The target is an NAD(P)H-dependent oxidoreductase from Heyndrickxia.

Target sequence: MSKVLVVKAHPFSEEYSRTMKVTNVFLKSYREHHPDDEIEEINLYDITIPEIDRDLLEAWNKLKQKVPFYSLSIEQQHKVTLFDSFTASFLEKDKVVIANPLWNLSVPTRLKAWIDTITVAGKTFKYTDQGSVGLVEGKKSTAHSIKRKCLQRQ

Starting nanobody, numbered sequentially along the chain: EVQLVESGGGVVQPGRSLRLSCAASGFRIEYYTMHWVRQAPGKGLEWIGNINLLLTTNYNPSLKSLVTISRDDSTNTLYLQMNSLRAEDTAIYYCARGKPGTNSTELDFESWGKGTLVTVSS

Predicted starting complex, target first:
Amino acid sequence: MSKVLVVKAHPFSEEYSRTMKVTNVFLKSYREHHPDDEIEEINLYDITIPEIDRDLLEAWNKLKQKVPFYSLSIEQQHKVTLFDSFTASFLEKDKVVIANPLWNLSVPTRLKAWIDTITVAGKTFKYTDQGSVGLVEGKKSTAHSIKRKCLQRQ
Amino acid sequence: EVQLVESGGGVVQPGRSLRLSCAASGFRIEYYTMHWVRQAPGKGLEWIGNINLLLTTNYNPSLKSLVTISRDDSTNTLYLQMNSLRAEDTAIYYCARGKPGTNSTELDFESWGKGTLVTVSS
């Protein structure tokens, strides 16, 4: 049994997105061939993703200095909590599937924000350094390719 | 001021479905794990399930096939869908906010609703 994280980075449903259609076809086939695997799906456009901003950086500095979590401002508590939730979700998974479009030959902003949640705080970076295994420790962490989206671009 | 107001309870026939709502004010539900709990007459509290900040749901194994938890961040509202109701589902249903800091199933006892009564009448 594997624990699989599917990261969808597209604001539109499969009705309007070929990337999402391909992703859903892949997941249907995956469930048929791996019925015992646990799949967690998150769509970055349905949830709040914290940016690494002044509030978050100040909160992390205070926490390193052993300031209690509950003495942080409410906004700082929220941002740390949400950030850590993304990190924890990633760290407990065996495989990661990333489904994103290629906009202007780059990734969507929210996907870059999600990548920050799994590469910040040294711990995630340390896992990455163990053989480039951060996103590769997801083992299938290569994006479920938006290469089929080439038709949408041209 | 943190407030949670459950609604949607009432008398229903066995086998029917019911959707409960929990309107939150004084905080944003997307930053907390949110829970549903029930208390049948003369019994202790029974945890139904939760939904976390990433929309991942967890359910009491005994109820997993019967319930679905969702939330609507735009209306700051938590939902409980219950299906195939039986007399044993008669209870007061409460929503509750998890303790700050994301650690899962711990409930913040100061952040509970007043409950909504569901009576399944055979």

All structures and binding effects described here are predicted by computation, and none is measured experimentally.

## Mutant 1

Leu54Tyr + Pro100Trp puts aromatics into two binder loops. In CDR2, Leu54 lies against the target's Ser85 and Phe86, while Pro100 in CDR3 rests on target Tyr70 and makes a backbone hydrogen bond to it. The predicted outcome for engagement is a large loss. No reliable pose emerges. Either ring may be too bulky, but their effects cannot be separated.

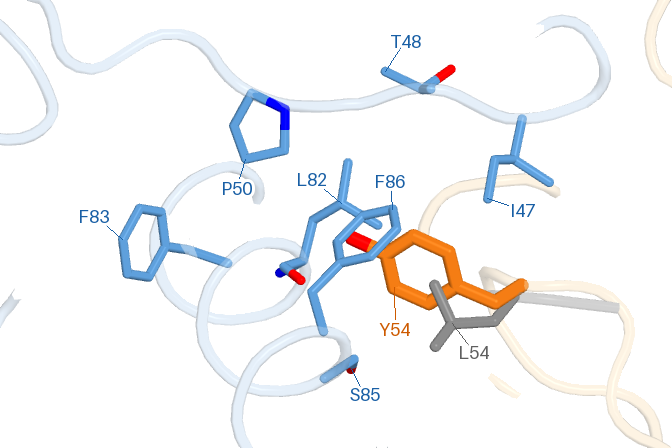
Leu54Tyr overlaid on the earlier pose near target Ile47, Ser85 and Phe86, with the old side chain gray, the new one orange and target residues blue. Dashes in these pictures mark polar contacts in a single prediction; a bond that most other predictions lack is treated as absent in the text.

## Mutant 2

Glu30Arg + Thr102Asp alters CDR1 and CDR3 residues that only graze target Thr48 and Thr81, respectively. This sequence is predicted to bind far more loosely. Its placement is uncertain, and such light contacts hardly explain the loss, though the reversed or the added charge may be responsible.

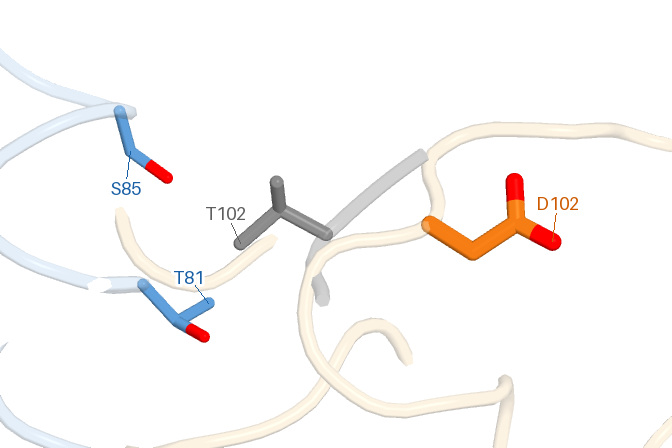
Thr102Asp overlaid on the earlier pose, beside target Thr81 and Ser85.

## Mutant 3

Tyr31Trp enlarges a CDR1 ring that sits against His78 and Leu82 on a target helix. With this change, the modelled association deteriorates sharply. There is no dependable pose to inspect, but the indole may fit poorly with the surrounding loops as they stand.

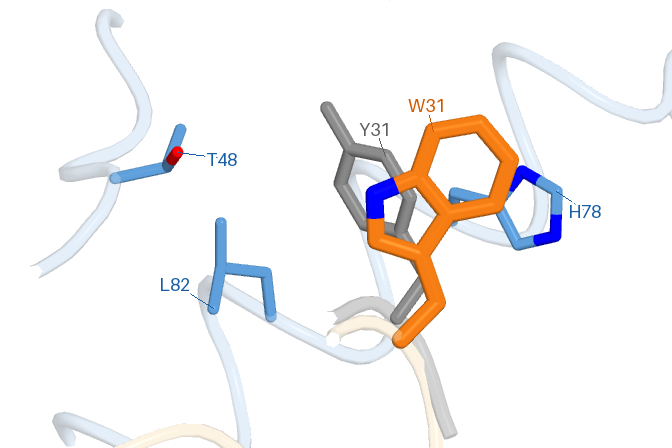
Tyr31Trp with target Thr48, His78 and Leu82.

## Mutant 4

Leu107Asp places a charge at a CDR3 position with no lasting target contact. The predicted effect on engagement is about neutral. The aspartate also stays clear of the target, which probably explains the tolerance. Binder Gly101 gains a backbone hydrogen bond to target Thr81, but the starting sequence remains the working design.

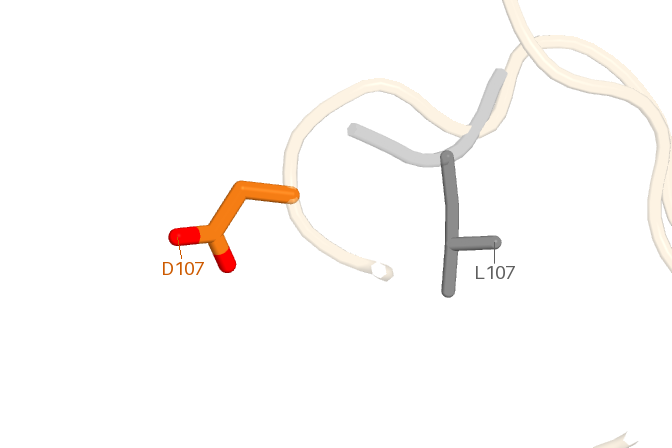
Leu107Asp, with the old binder overlaid on the new pose and no target residue near enough to draw.

## Mutant 5

Tyr32Gly removes a CDR1 side chain that both leans on target His78 and hydrogen-bonds to it. The mutant is predicted to bind much more weakly. It finds no convincing orientation, plausibly because glycine gives up the ring and hydroxyl while making the loop more flexible.

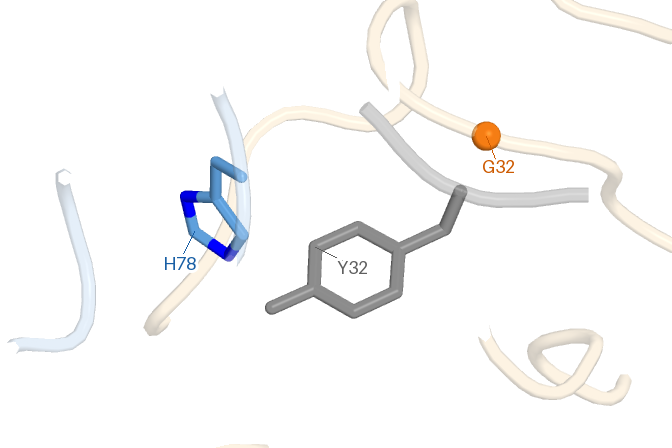
Tyr32Gly beside target His78.

## Mutant 6

Gly101His adds a ring where CDR3 just brushes target Phe69 and Thr81. With histidine here, the computed association weakens. The pose is unresolved. The loop may pass too close to the helix to accommodate a side chain.

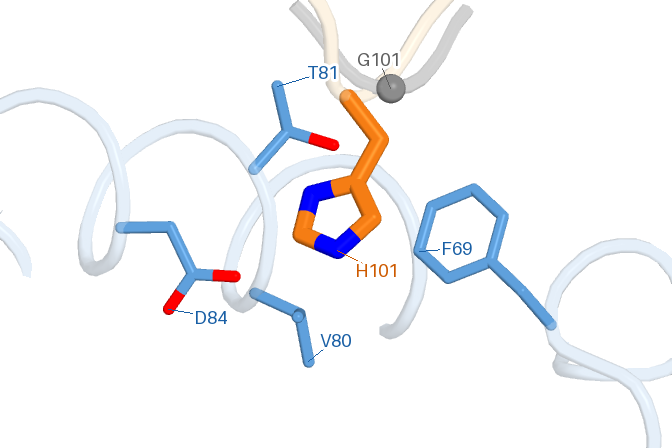
Gly101His with target Phe69, Val80, Thr81 and Asp84.

## Mutant 7

Tyr31His offers a smaller, more polar ring where the binder's tyrosine meets target His78 and Leu82. The expected result for engagement is a loss. Without a trustworthy pose, one can only suggest that histidine covers this partly hydrophobic surface less well.

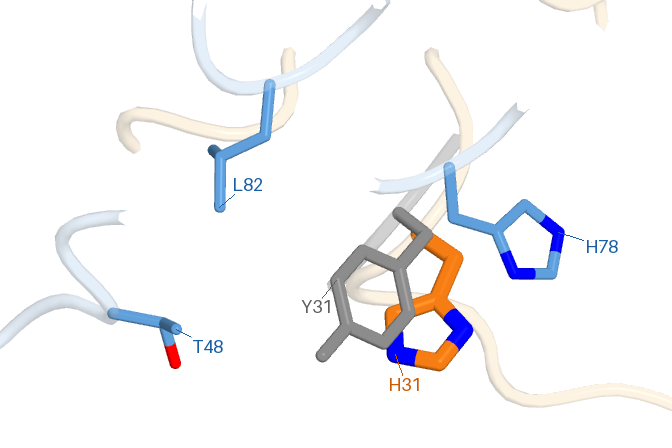
Tyr31His with target Thr48, His78 and Leu82.

## Mutant 8

Pro100Ser replaces the CDR3 proline that contacts target Tyr70 through packing and a backbone hydrogen bond. The serine version is predicted to bind far less tightly. No clear complex is found. Serine offers less nonpolar surface and less backbone restraint, and either could matter.

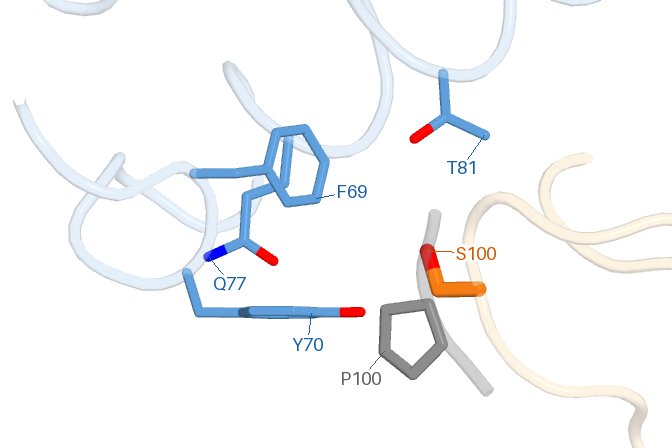
Pro100Ser with target Phe69, Tyr70, Gln77 and Thr81.

## Mutant 9

Tyr31Phe + Leu53Asn removes the hydroxyl from the ring facing target His78 and Leu82, and puts an amide where CDR2 meets target Thr81 and Leu82. With the pair, the predicted association falls off steeply. The binder cannot be placed with confidence. A polar group against Leu82 is a reasonable suspect, although neither change is tested alone.

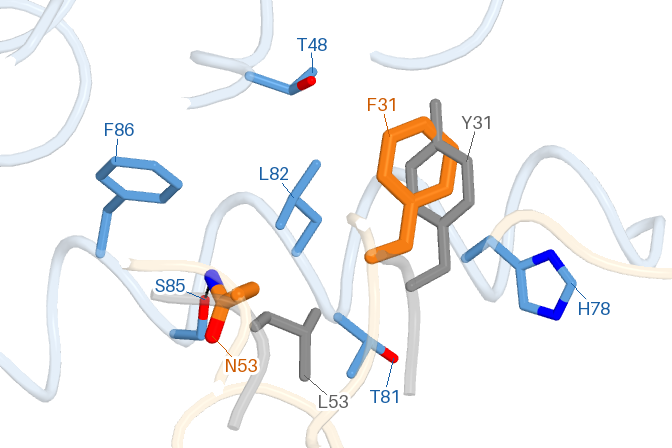
Tyr31Phe + Leu53Asn near target His78, Thr81, Leu82 and Ser85.

## Mutant 10

Gly101Thr puts a branched side chain at the CDR3 position that skims target Phe69 and Thr81. The computed outcome is poorer engagement. As with histidine, the pose is uncertain, and together they suggest that this position needs glycine's small size or backbone freedom.

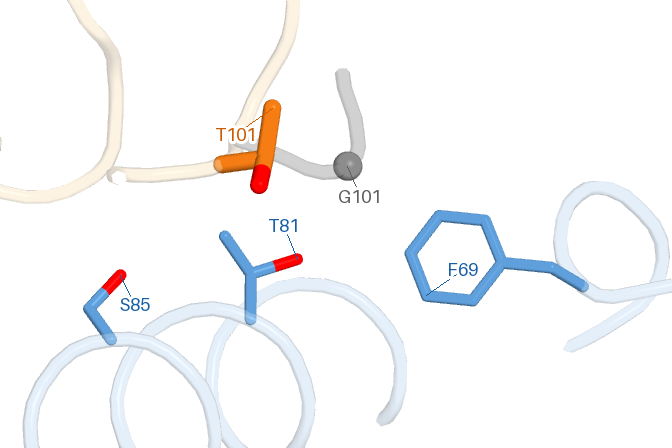
Gly101Thr overlaid on the earlier pose, near target Phe69, Thr81 and Ser85.

## Mutant 11

Leu53Asp + Leu55Ala replaces two CDR2 leucines, the first lying on target Thr81 and Leu82 and the second on Ile47 in a target loop. This sequence is expected to hold the target far more loosely. It has no well-defined pose. Charging one hydrophobic contact and shortening another could both be costly.

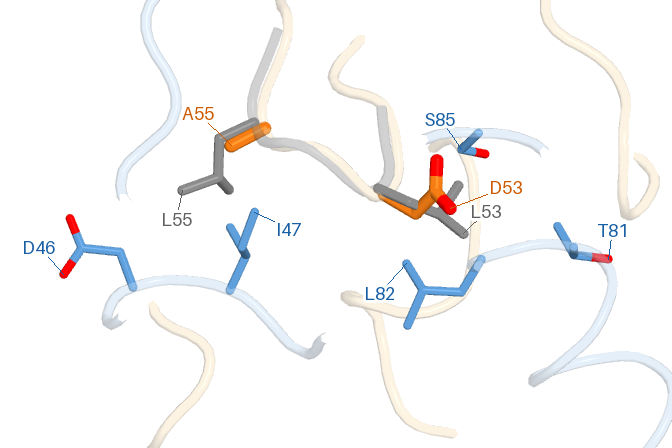
Leu53Asp + Leu55Ala overlaid on the earlier pose, near target Asp46, Ile47, Thr81 and Leu82.

## Mutant 12

Tyr31Leu swaps the CDR1 ring on target His78 and Leu82 for an aliphatic side chain. With leucine, the modelled association worsens greatly. No reliable contacts can be read, but hydrophobicity alone appears insufficient to replace the tyrosine.

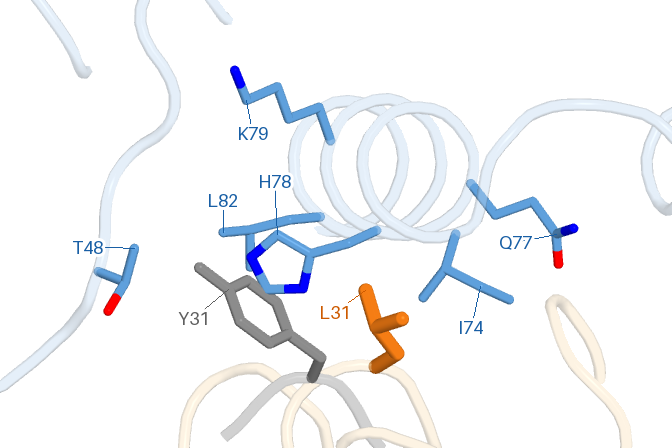
Tyr31Leu near target Ile74, His78 and Leu82.

## Mutant 13

Thr56Leu changes a CDR2 residue that touches and hydrogen-bonds to Glu40 on a target strand. Predicted engagement is essentially unchanged. Leucine loses the hydrogen bond but lies against both Glu40 and Ile42, so the added packing may compensate. The change is not carried forward.

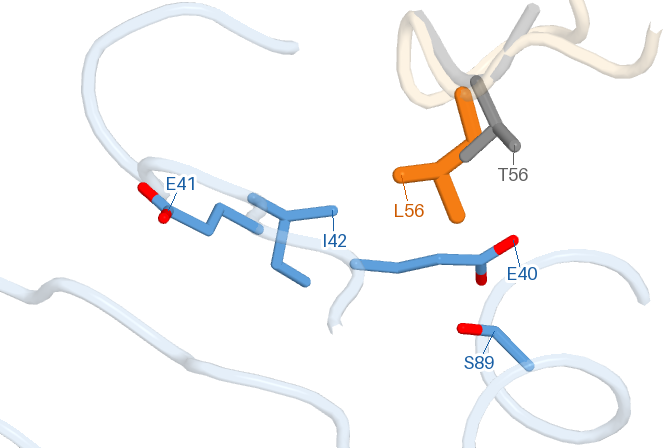
Thr56Leu with target Glu40, Glu41, Ile42 and Ser89.

## Mutant 14

Tyr31Thr + Pro100Leu shrinks the CDR1 residue on target His78 and Leu82 and replaces the CDR3 proline on target Tyr70. The sequence carrying both is predicted to bind more tightly, and it becomes the working design.

Leu100 keeps the backbone hydrogen bond to Tyr70 and nestles among target Phe69, Gln77, His78 and Thr81, whereas Thr31 only grazes His78. Binder Gly101 gains a backbone hydrogen bond to Thr81, which binder Leu53 no longer contacts, and binder Lys64 forms a salt bridge with target Glu38. The leucine's broader packing is the likeliest benefit, though the two changes are not separated.

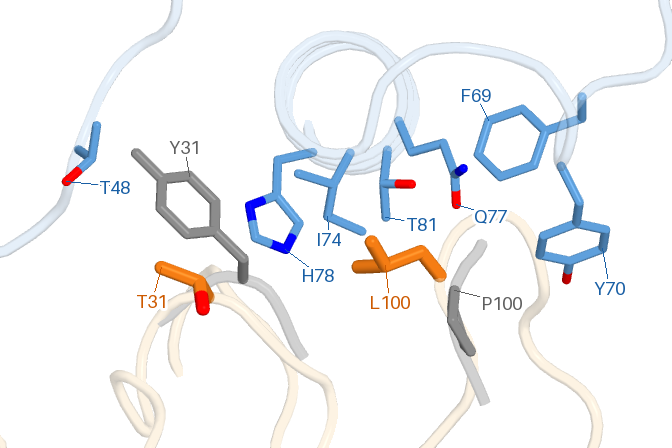
Tyr31Thr + Pro100Leu near target Phe69, Tyr70, Gln77, His78 and Thr81.

## Mutant 15

Arg28Pro + Thr31Asp + Asn103Gly alters CDR1 and CDR3 together. Thr31 lightly touches target His78, and the other two have no persistent partner on the target. With these changes, the predicted association deteriorates badly. The pose becomes uncertain, and the old contacts do not explain why. Proline and glycine could reshape the loops, or the shift toward negative charge could be unwelcome at a site containing several acidic residues.

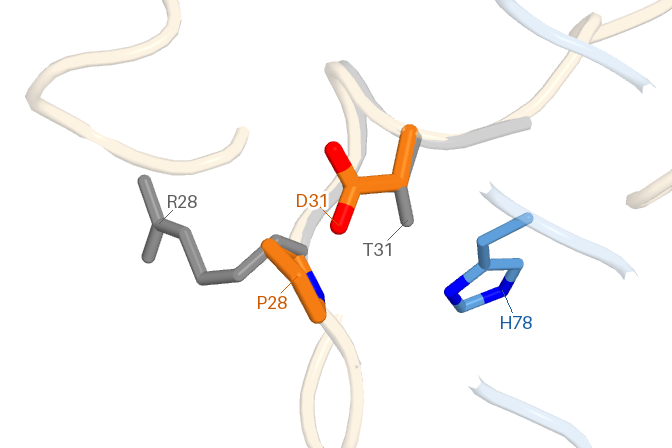
Arg28Pro and Thr31Asp overlaid on the earlier pose, with target His78.

## Mutant 16

Asn58Lys lengthens a CDR2 residue that makes no consistent target contact. The predicted outcome for engagement is an improvement, and the change joins the working design. Lys58 just reaches target Glu92, suggesting a favorable charge attraction. Binder Leu54 also picks up target Ile47, while the salt bridge from binder Lys64 to target Glu38 disappears, so some of the effect may come from a small repositioning.

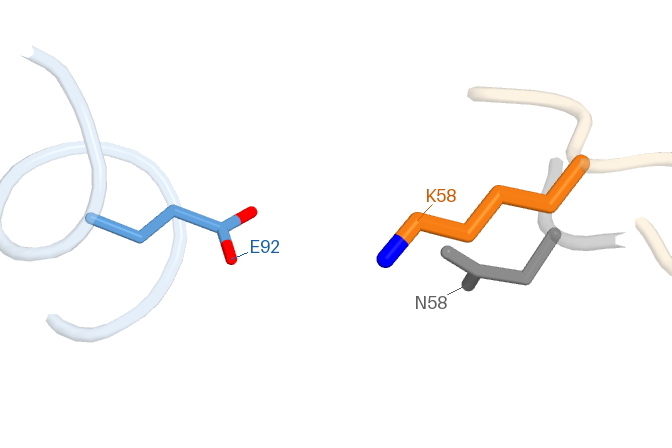
Asn58Lys beside target Glu92.

## Mutant 17

Thr56Val + Leu100Phe removes the hydroxyl from the binder residue hydrogen-bonded to target Glu40 and enlarges the one seated among target Phe69, Gln77, His78 and Thr81. This mutant is computed to bind far more loosely. It yields no credible pose. Since position 56 tolerates leucine in the starting design, suspicion falls on crowding by the phenyl ring, but valine may contribute.

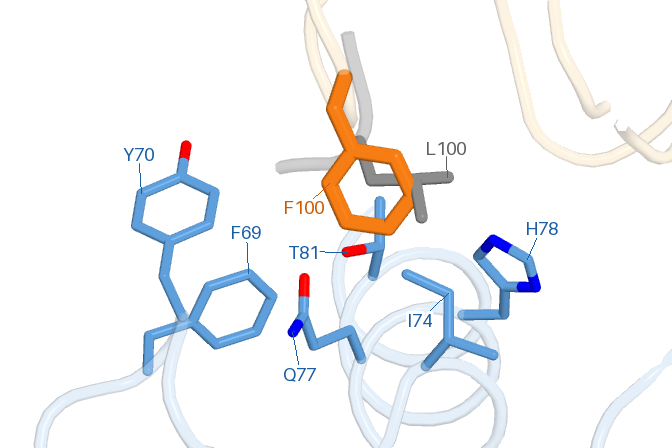
Leu100Phe among target Phe69, Tyr70, Ile74, Gln77, His78 and Thr81.

## Mutant 18

Thr31Trp + Asn103Leu + Glu110Asp changes the CDR1 residue that brushes target His78 and two CDR3 residues without stable target contacts. With all three, the modelled association improves, and they enter the working design.

Trp31 lies along target Ile74, Glu75 and His78, Leu103 reaches target Ala88, and Asp110 has no regular partner. Binder Leu53 regains target Thr81 and binder Leu100 adds Ile74, while binder Tyr32 stops packing against His78. Wider nonpolar coverage probably helps, though no single change can be credited. Tryptophan at 31 is strongly disfavored in the starting design, so its fit seems to depend on the other changes, perhaps Leu100.

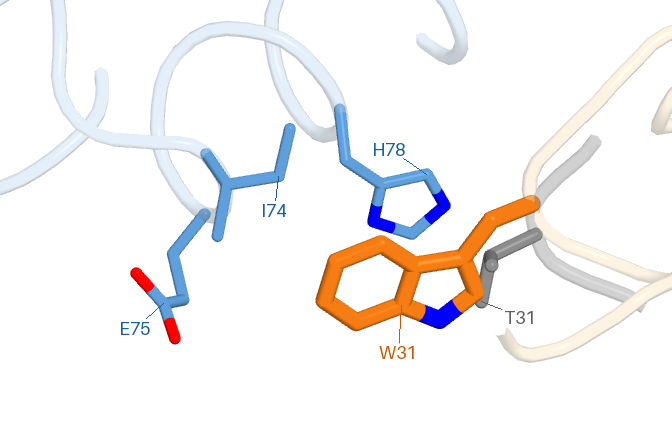
Thr31Trp with target Ile74, Glu75 and His78.

## The resulting design and what the target favors

The best design is mutant 18, which differs from the start by Tyr31Trp + Asn58Lys + Pro100Leu + Asn103Leu + Glu110Asp. Its predicted binding is far better than the starting nanobody's, with moderate confidence in the modelled interface.

Final sequence: EVQLVESGGGVVQPGRSLRLSCAASGFRIEWYTMHWVRQAPGKGLEWIGNINLLLTTKYNPSLKSLVTISRDDSTNTLYLQMNSLRAEDTAIYYCARGKLGTLSTELDFDSWGKGTLVTVSS

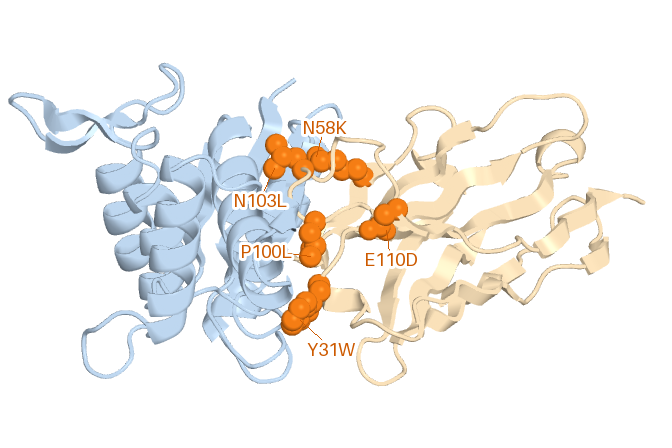
The whole final complex, with the target pale blue, the binder pale orange and side chains that differ from the start as orange spheres.

The predictions favor well-fitted hydrophobic side chains along the target's helical surface from Phe69 to Ala88. In the binder's CDR3, that means leucine at 100 and glycine at 101, with backbone hydrogen bonds to target Tyr70 and Thr81, and possibly leucine at 103. In CDR1, position 31 faces target His78 and depends on context: tyrosine beats every single replacement tried in the starting design, while tryptophan suits the final one.

In CDR2, the predictions favor keeping leucines 53, 54 and 55, which span from target Thr81, Leu82 and Phe86 across to Ile42 and Ile47. At the acidic edge, binder Thr56 hydrogen-bonds to target Glu40, although leucine does about as well in the starting design, and binder Lys58 forms a salt bridge with target Glu92 in the final model.

The predictions argue against adding a side chain at binder position 101, putting serine at 100 or stripping Tyr32 to glycine. Aromatics at 54 or 100, polar residues at 53 and alanine at 55 also look unfavorable, though that evidence comes only from combined changes.